Antibody Fv design against a Nitrososphaerota acylphosphatase

This site on the acylphosphatase from Nitrososphaerota poses a mixed chemical problem. Its loops expose backbone groups that need hydrogen-bond partners once water is displaced, and charged side chains lie among aromatic and aliphatic ones. An antibody has to cover the nonpolar patches while satisfying the polar groups between them.

Target sequence: MTNQRVRLFVTGRVQGVFFRQSLKAKSIQNNVFGWVKNLPDGRVECVLEGTGDNVSKLVKWAHVGPANSIVENVEIHDEEFNNEFSKFDVLY

Starting Fv: VH: QVQLVQSGAEVKKPGASVKVSCKAFGYSFLSHDIHWVRQAPGQGLEWVGWIFPRTGLTNYAQKFQGRVTMTRDTSISTAYMELSRLRSDDTAVYYCARTDQDTGALEIWGQGTMVTVSS VL: DIQMTQSPSSVSASVGDRVTIACRASESSPLYFNWYQQRPGKAPQLLIYAATNLQSGVPSRFSGSGSGTDFTLTINSLQPEDFATYYCQQEYKGVSTFGGGTKLEIK

Structure prediction before any mutation:
Amino acid sequence: MTNQRVRLFVTGRVQGVFFRQSLKAKSIQNNVFGWVKNLPDGRVECVLEGTGDNVSKLVKWAHVGPANSIVENVEIHDEEFNNEFSKFDVLY
Amino acid sequence: QVQLVQSGAEVKKPGASVKVSCKAFGYSFLSHDIHWVRQAPGQGLEWVGWIFPRTGLTNYAQKFQGRVTMTRDTSISTAYMELSRLRSDDTAVYYCARTDQDTGALEIWGQGTMVTVSS
Amino acid sequence: DIQMTQSPSSVSASVGDRVTIACRASESSPLYFNWYQQRPGKAPQLLIYAATNLQSGVPSRFSGSGSGTDFTLTINSLQPEDFATYYCQQEYKGVSTFGGGTKLEIK
């Protein structure tokens, strides 16, 4: 009923700071599934599916990031929930 | 092949400045921090700072605040470290190093640039 | 800036020995804690990342352990190419620091 899917683009000092691995751990803890990858232009892209409340927690976390990150911007795109994912992958 | 190639050895007098270059090959220059690390003869490694090439954002060790400037030229995939008001204890090999895409560990190192400060 | 206390400053050992090197950090940041090997006249090379993970191409005789602020590098069955200087390093809140180094010498 309150299911949500979002695509995020995270800009800043966000590669080489364990951003992808930290997002995976946080997502699994909150029953959020999808994937995360580093883009060639230095951004991080992810897709998050789960309940709206749990997805919102991850979006909020993405504005902060892990300890050595500097998050400058989080671009958020709402997408149609598809129940597409049963795990959370770091893509390379 | 991923590599970092640094400019050649420099001999400077006290009070001068030195600018060391670090040219990147074989990877997306914008996507990885470049760190600068120095090593005085017979001494350990000393972190100087990092630069994030996409934005030019820097962070310097407290010891070097006010004397070091790190820049880059993204059109030629090259990072620079400039150290001013040189003194004899700045004599060292200066390395540039690129981070790993996940961890931030210093995965790829340049060959080092010897900077000698003597009168 | 954080402080990194590495011990011992030097150690003499024989081929085949087991060697342990310690590093203590003034702040806890184990995800960003790394070990490097530097052979004489060469640039450092990454050995261990995130306290416990072997970098690609590093022999399995190397291992890292520790959590919080206390970290250990262990070399099992020392080989001739392992005689080098070893440095711990950590990034905390965007500031990086190296330990003072441990020189491993042949006995």

All structures and outcomes here are predicted by a model, and none has been tested experimentally. Residues are numbered sequentially along each chain, not by an antibody scheme.

In the starting design, CDR-H3 pairs with the backbone of target G16, V17 and F18, while heavy-chain D33 and light-chain E91 form salt bridges with target R13. Each candidate is made from the running best and compared with it.

1. Heavy-chain R54S, in CDR-H2, is predicted to bind far better. The arginine forms a salt bridge with target E72 and a hydrogen bond to the backbone of target G12, whereas serine bonds to the backbone of target D41. Nearby, heavy-chain W50 gains contact with target I70, and heavy-chain F52 with target Q15 and G42. The smaller residue probably lets the loop settle against the surface, outweighing the lost salt bridge. This candidate becomes the running best.

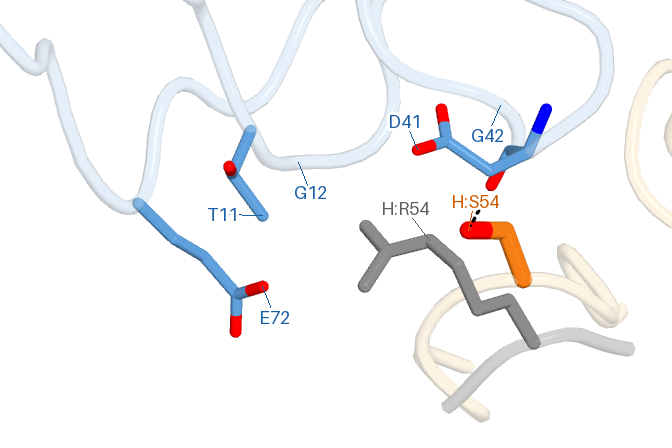
Heavy-chain R54S beside target G12, D41 and E72, with the old side chain gray, the new one orange and target residues blue. Here and below, any dashes link polar atoms that lie close in one sampled model; the text goes by what most predictions agree on, which may be fewer bonds.

2. With heavy-chain S31G, in CDR-H1, predicted affinity increases. Serine hydrogen-bonds to target Q15 and the backbone of target P40, while glycine only grazes target Q15 and G42. Heavy-chain D102 regains a contact with target Q21. Losing hydrogen bonds does not itself explain a gain, though glycine may ease the fit of the loop. The change is carried forward.

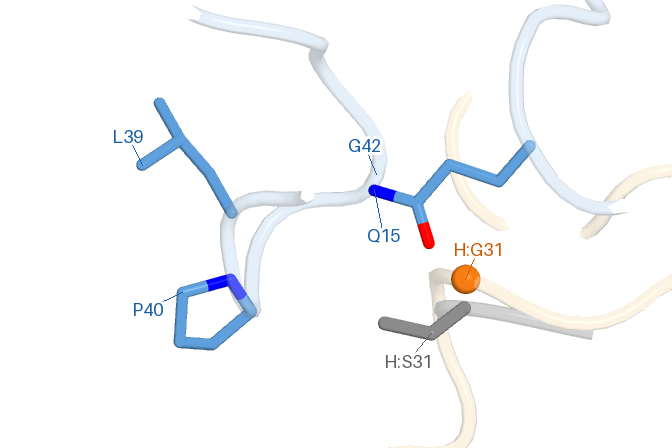
Heavy-chain S31G with target Q15, P40 and G42.

3. Light-chain E91Y and K93H, both in CDR-L3, are together expected to reduce affinity sharply. Tyrosine replaces the salt bridge to target R13 with a hydrogen bond. Histidine keeps the backbone bond to target N68 and adds contact with target A67, but heavy-chain L57 loses touch with target G12 and R13. The missing charge is a plausible cause, although this pair cannot separate the changes. Neither is kept.

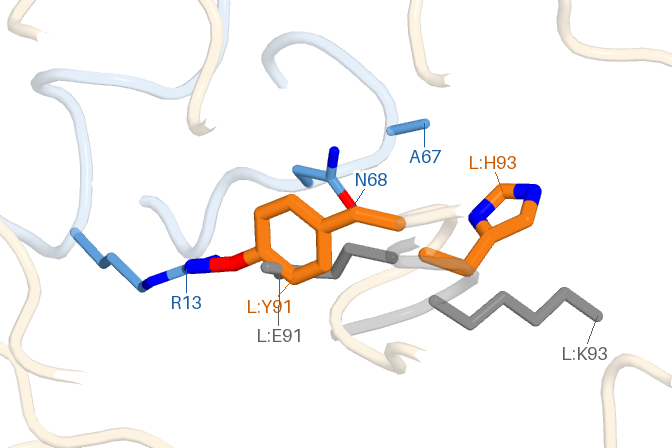
Light-chain E91Y and K93H with target R13, A67 and N68.

4. Light-chain E91D makes the Fv much less likely to bind, by the model. Aspartate retains both the salt bridge to target R13 and the backbone hydrogen bond to target N68, but no longer rests against that asparagine. Charge alone therefore seems insufficient, and glutamate's extra methylene may provide the reach to serve both target residues. Glutamate stays.

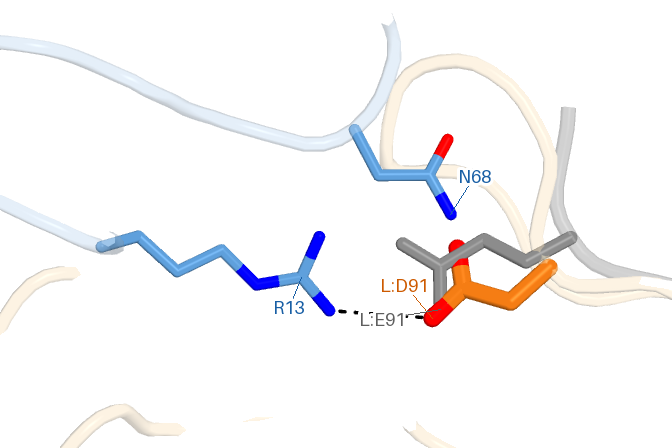
Light-chain E91D with target R13 and N68.

5. Heavy-chain D33T, in CDR-H1, leaves predicted affinity about the same. The salt bridge to target R13 becomes a hydrogen bond, and heavy-chain F52 loses contact with target G42. A neutral polar partner appears adequate here, perhaps because light-chain E91 still balances the arginine's charge. The running best is unchanged.

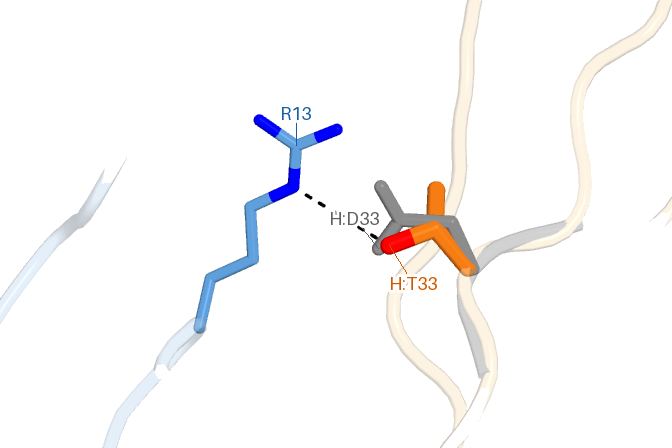
Heavy-chain D33T next to target R13.

6. The candidate combining heavy-chain S28L in CDR-H1 with light-chain Y32M in CDR-L1 is predicted to bind worse. Leucine trades a hydrogen bond to the backbone of target P40 for nonpolar contact. Methionine still meets target F18 and N68, but lacks the tyrosine's contact with target V17 and its bond to that residue's backbone. The backbone bond from light-chain E91 to target N68 also goes. Lost hydrogen bonding may account for the decline, with neither change isolated, and both are dropped.

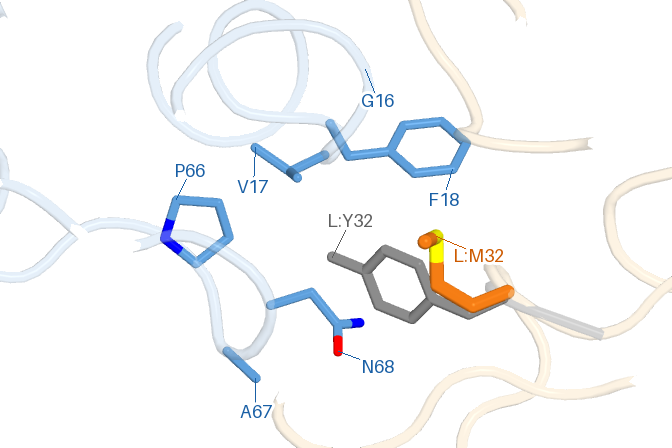
Light-chain Y32M among target V17, F18 and N68.

7. Heavy-chain T103G, in CDR-H3, is computed to be roughly neutral. Threonine lies against target F18, whereas glycine only brushes target G16, V17 and F18. Its neighbours may compensate: heavy-chain Q101 gains a backbone hydrogen bond to target R20, and heavy-chain D102 shifts its packing from target Y92 to F18. The change is not adopted.

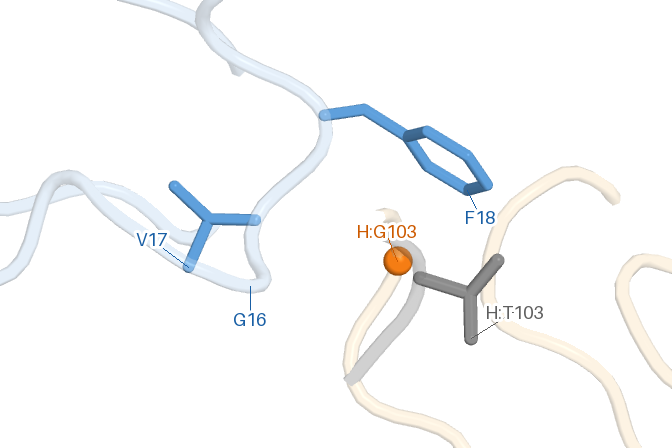
Heavy-chain T103G alongside target G16, V17 and F18.

8. Predicted affinity decreases steeply with heavy-chain S54Y. The ring lies across target D41, G42 and R43, but serine's bond to the D41 backbone disappears. Heavy-chain F52 also parts from target Q15, and heavy-chain T55 and L57 from target G12. Since arginine also fares far worse than serine, the likely reading is that bulk here keeps the rest of CDR-H2 from seating. Serine is retained.

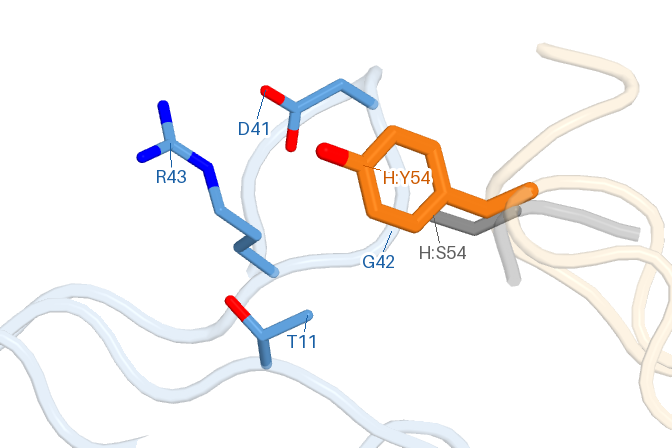
Heavy-chain S54Y with target D41, G42 and R43.

9. Heavy-chain W50K, in CDR-H2, is computed to be strongly unfavorable. Tryptophan covers target R13 and I70; lysine keeps only the arginine contact and brings a positive charge close to it. Light-chain E91 loses its salt bridge to target R13 and its backbone bond to target N68. Heavy-chain L57 and N59 form new hydrogen bonds with the arginine, but these apparently cannot offset the repulsion and lost contacts. The running best keeps tryptophan.

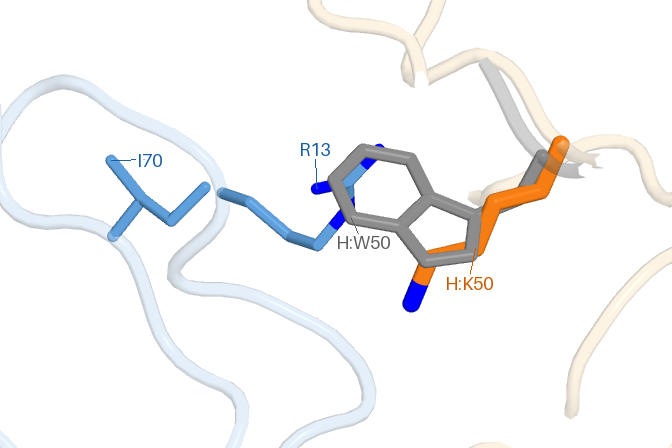
Heavy-chain W50K with target R13 and I70.

10. The candidate with heavy-chain Q101L, in CDR-H3, is predicted to bind much worse. Leucine preserves the backbone pairing with target G16 but loses the backbone hydrogen bond to target N38 and the contact with target Y92. Neighbouring heavy-chain D102 also loses its hold on that tyrosine, hydrogen bond included. Glutamine may thus help position this part of the loop, and it stays.

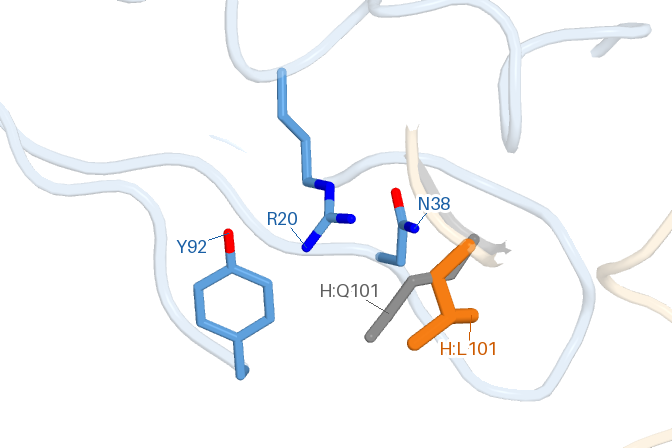
Heavy-chain Q101L with target R20, N38 and Y92.

11. Pairing heavy-chain F52L in CDR-H2 with light-chain A50M in CDR-L2 is expected to reduce affinity. Phenylalanine spans target G12, R13, Q15 and G42, of which leucine reaches only R13. Heavy-chain S54 loses its bond to target D41, and heavy-chain T55 and L57 leave target G12. Methionine presses against target F18, which alanine scarcely reaches. Either looser CDR-H2 contact or crowding by the methionine could be responsible on this evidence, and the pair is set aside.

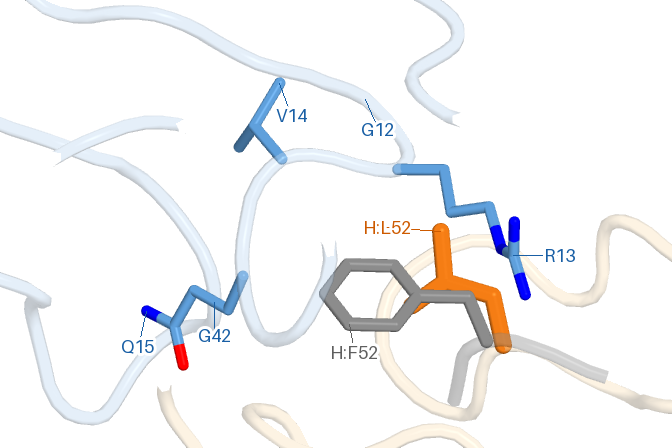
Heavy-chain F52L with target G12, R13, Q15 and G42.

12. Heavy-chain S28T with light-chain L31N, in CDR-L1, makes little difference to predicted affinity. Threonine touches target P40 without serine's hydrogen bond to its backbone, and asparagine sits against target F18 as leucine does. Heavy-chain D102 fits less closely against target Y92. Both changed positions seem to have some latitude, but the running best stands.

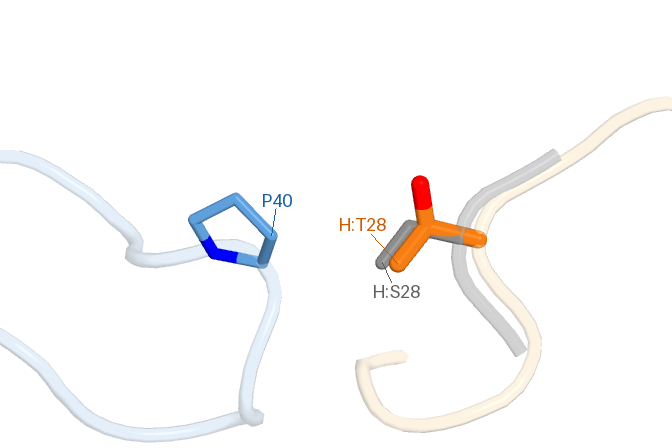
Heavy-chain S28T next to target P40.

13. Combining heavy-chain S28T and F52L gives a candidate about as likely to bind as the running best, by the model. Threonine again exchanges a hydrogen bond for contact with target P40, and CDR-H2 sheds the same contacts as in candidate 11. Those losses are tolerated here, which points toward light-chain A50M as the earlier liability, although it is not tested alone. Neither change is carried forward.

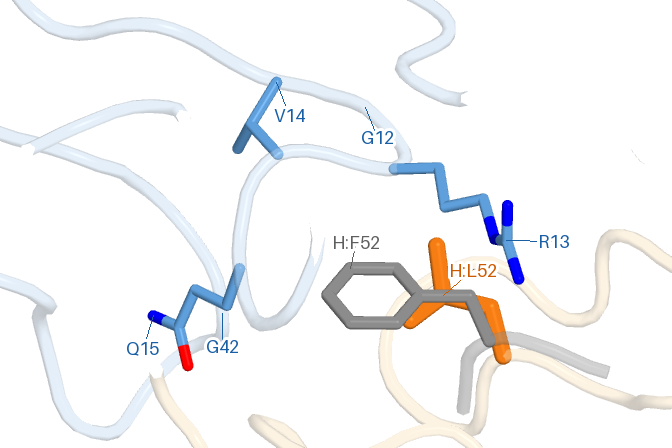
Heavy-chain F52L near target G12, R13, Q15 and G42.

14. Heavy-chain T103M is expected to leave affinity essentially unchanged. Methionine meets target F18 just as threonine does. Heavy-chain Q101 gains a backbone bond to target R20, while heavy-chain D102 loses packing against target Q21. With glycine and methionine both tolerated, side-chain size appears to matter little here. Threonine remains.

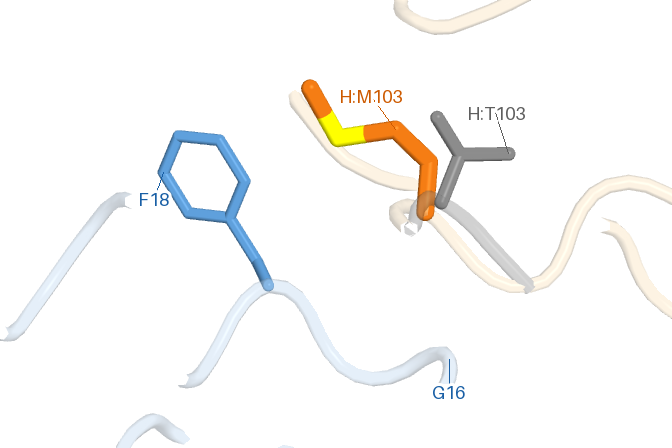
Heavy-chain T103M with target G16 and F18.

15. Heavy-chain F52T together with light-chain G94R, in CDR-L3, is expected to enhance affinity. Arginine keeps glycine's backbone bond to target N68, lies along target N68 and I70, and adds a hydrogen bond to the backbone of target S69. Threonine retains only the contact with target R13; heavy-chain S54 loses its bond to target D41, and heavy-chain L57 its contact with target R13. The new contacts make light-chain R94 a plausible contributor, but the gain can be assigned only to the pair. Both changes enter the running best.

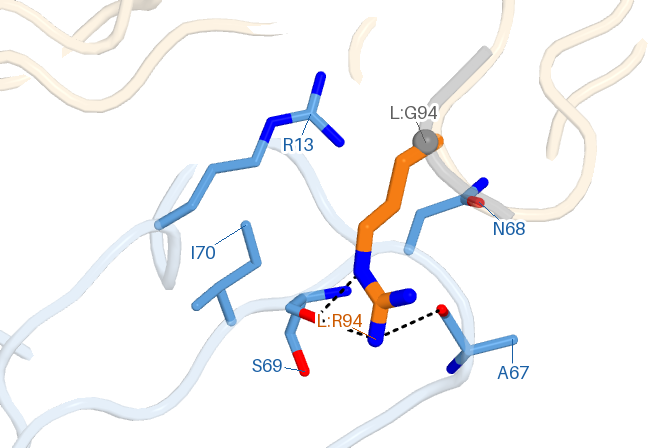
Light-chain G94R with target N68, S69 and I70.

16. Light-chain E91Y, now on its own, is computed to be highly unfavorable. The salt bridge to target R13 again becomes a hydrogen bond. Light-chain Y92 gains contact with target A67, but light-chain Y32 loses both its hydrogen bond and its packing with target V17. Taken with the aspartate result, this suggests the position needs glutamate's length as well as its charge. The change is rejected.

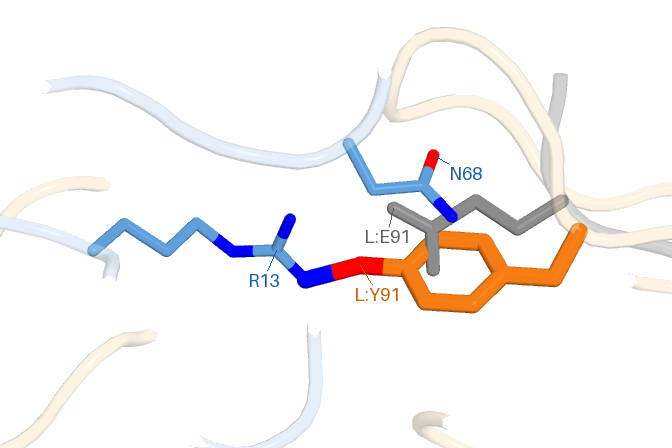
Light-chain E91Y with target R13 and N68.

17. Predicted affinity holds about level with heavy-chain T103A. Alanine maintains the contact with target F18, and no other contacts shift. As with glycine and methionine, the threonine hydroxyl appears dispensable. The running best is left as it is.

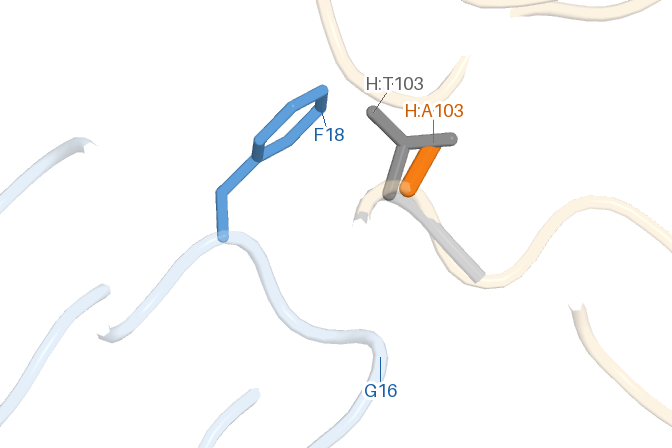
Heavy-chain T103A with target G16 and F18.

The overall best is candidate 15, which carries heavy-chain S31G, F52T and R54S and light-chain G94R. It is predicted to bind far better than the start, and its interface is modelled with confidence.

Final Fv: VH: QVQLVQSGAEVKKPGASVKVSCKAFGYSFLGHDIHWVRQAPGQGLEWVGWITPSTGLTNYAQKFQGRVTMTRDTSISTAYMELSRLRSDDTAVYYCARTDQDTGALEIWGQGTMVTVSS VL: DIQMTQSPSSVSASVGDRVTIACRASESSPLYFNWYQQRPGKAPQLLIYAATNLQSGVPSRFSGSGSGTDFTLTINSLQPEDFATYYCQQEYKRVSTFGGGTKLEIK

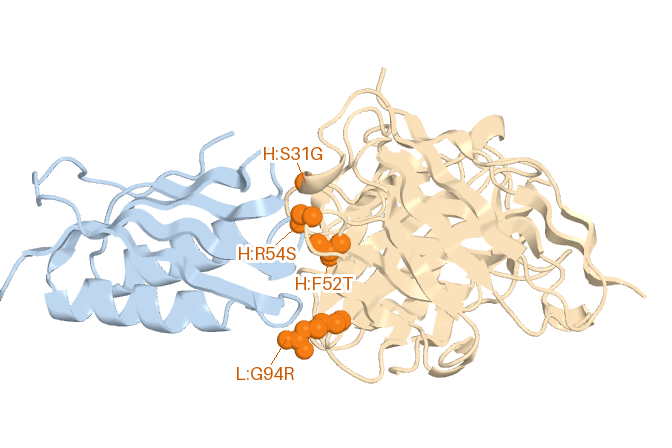
The whole final complex, with the target pale blue, the binder pale orange and side chains that differ from the start as orange spheres.

The predictions favor a binder that surrounds target R13 with an aromatic face and a well-placed carboxylate, supplied by heavy-chain W50 and light-chain E91. A neutral hydrogen-bonding residue suffices at heavy-chain 33. In CDR-H3 they favor polar heavy-chain Q101 over leucine, within a stretch that pairs with the backbone of target G16 to F18. Heavy-chain D102 engages target R20, Q21 and Y92, and heavy-chain G104 shares in the backbone pairing, though neither is varied.

Small residues are preferred at heavy-chain 31 and 54. Arginine at light-chain 94, reaching target N68 to I70, is favored in combination with threonine at heavy-chain 52. Heavy-chain 103 accepts a range of sizes, and paired changes suggest some freedom at heavy-chain 28 and 52 and light-chain 31.

The predictions argue most strongly against bulk at heavy-chain 54, lysine at heavy-chain 50, leucine at heavy-chain 101, and a shorter acid or a tyrosine at light-chain 91. Methionine at light-chain 32 or 50 is suspect, on paired evidence only. Added contacts do not reliably raise predicted affinity at this site, so each change is best judged together with its effect on the surrounding loops.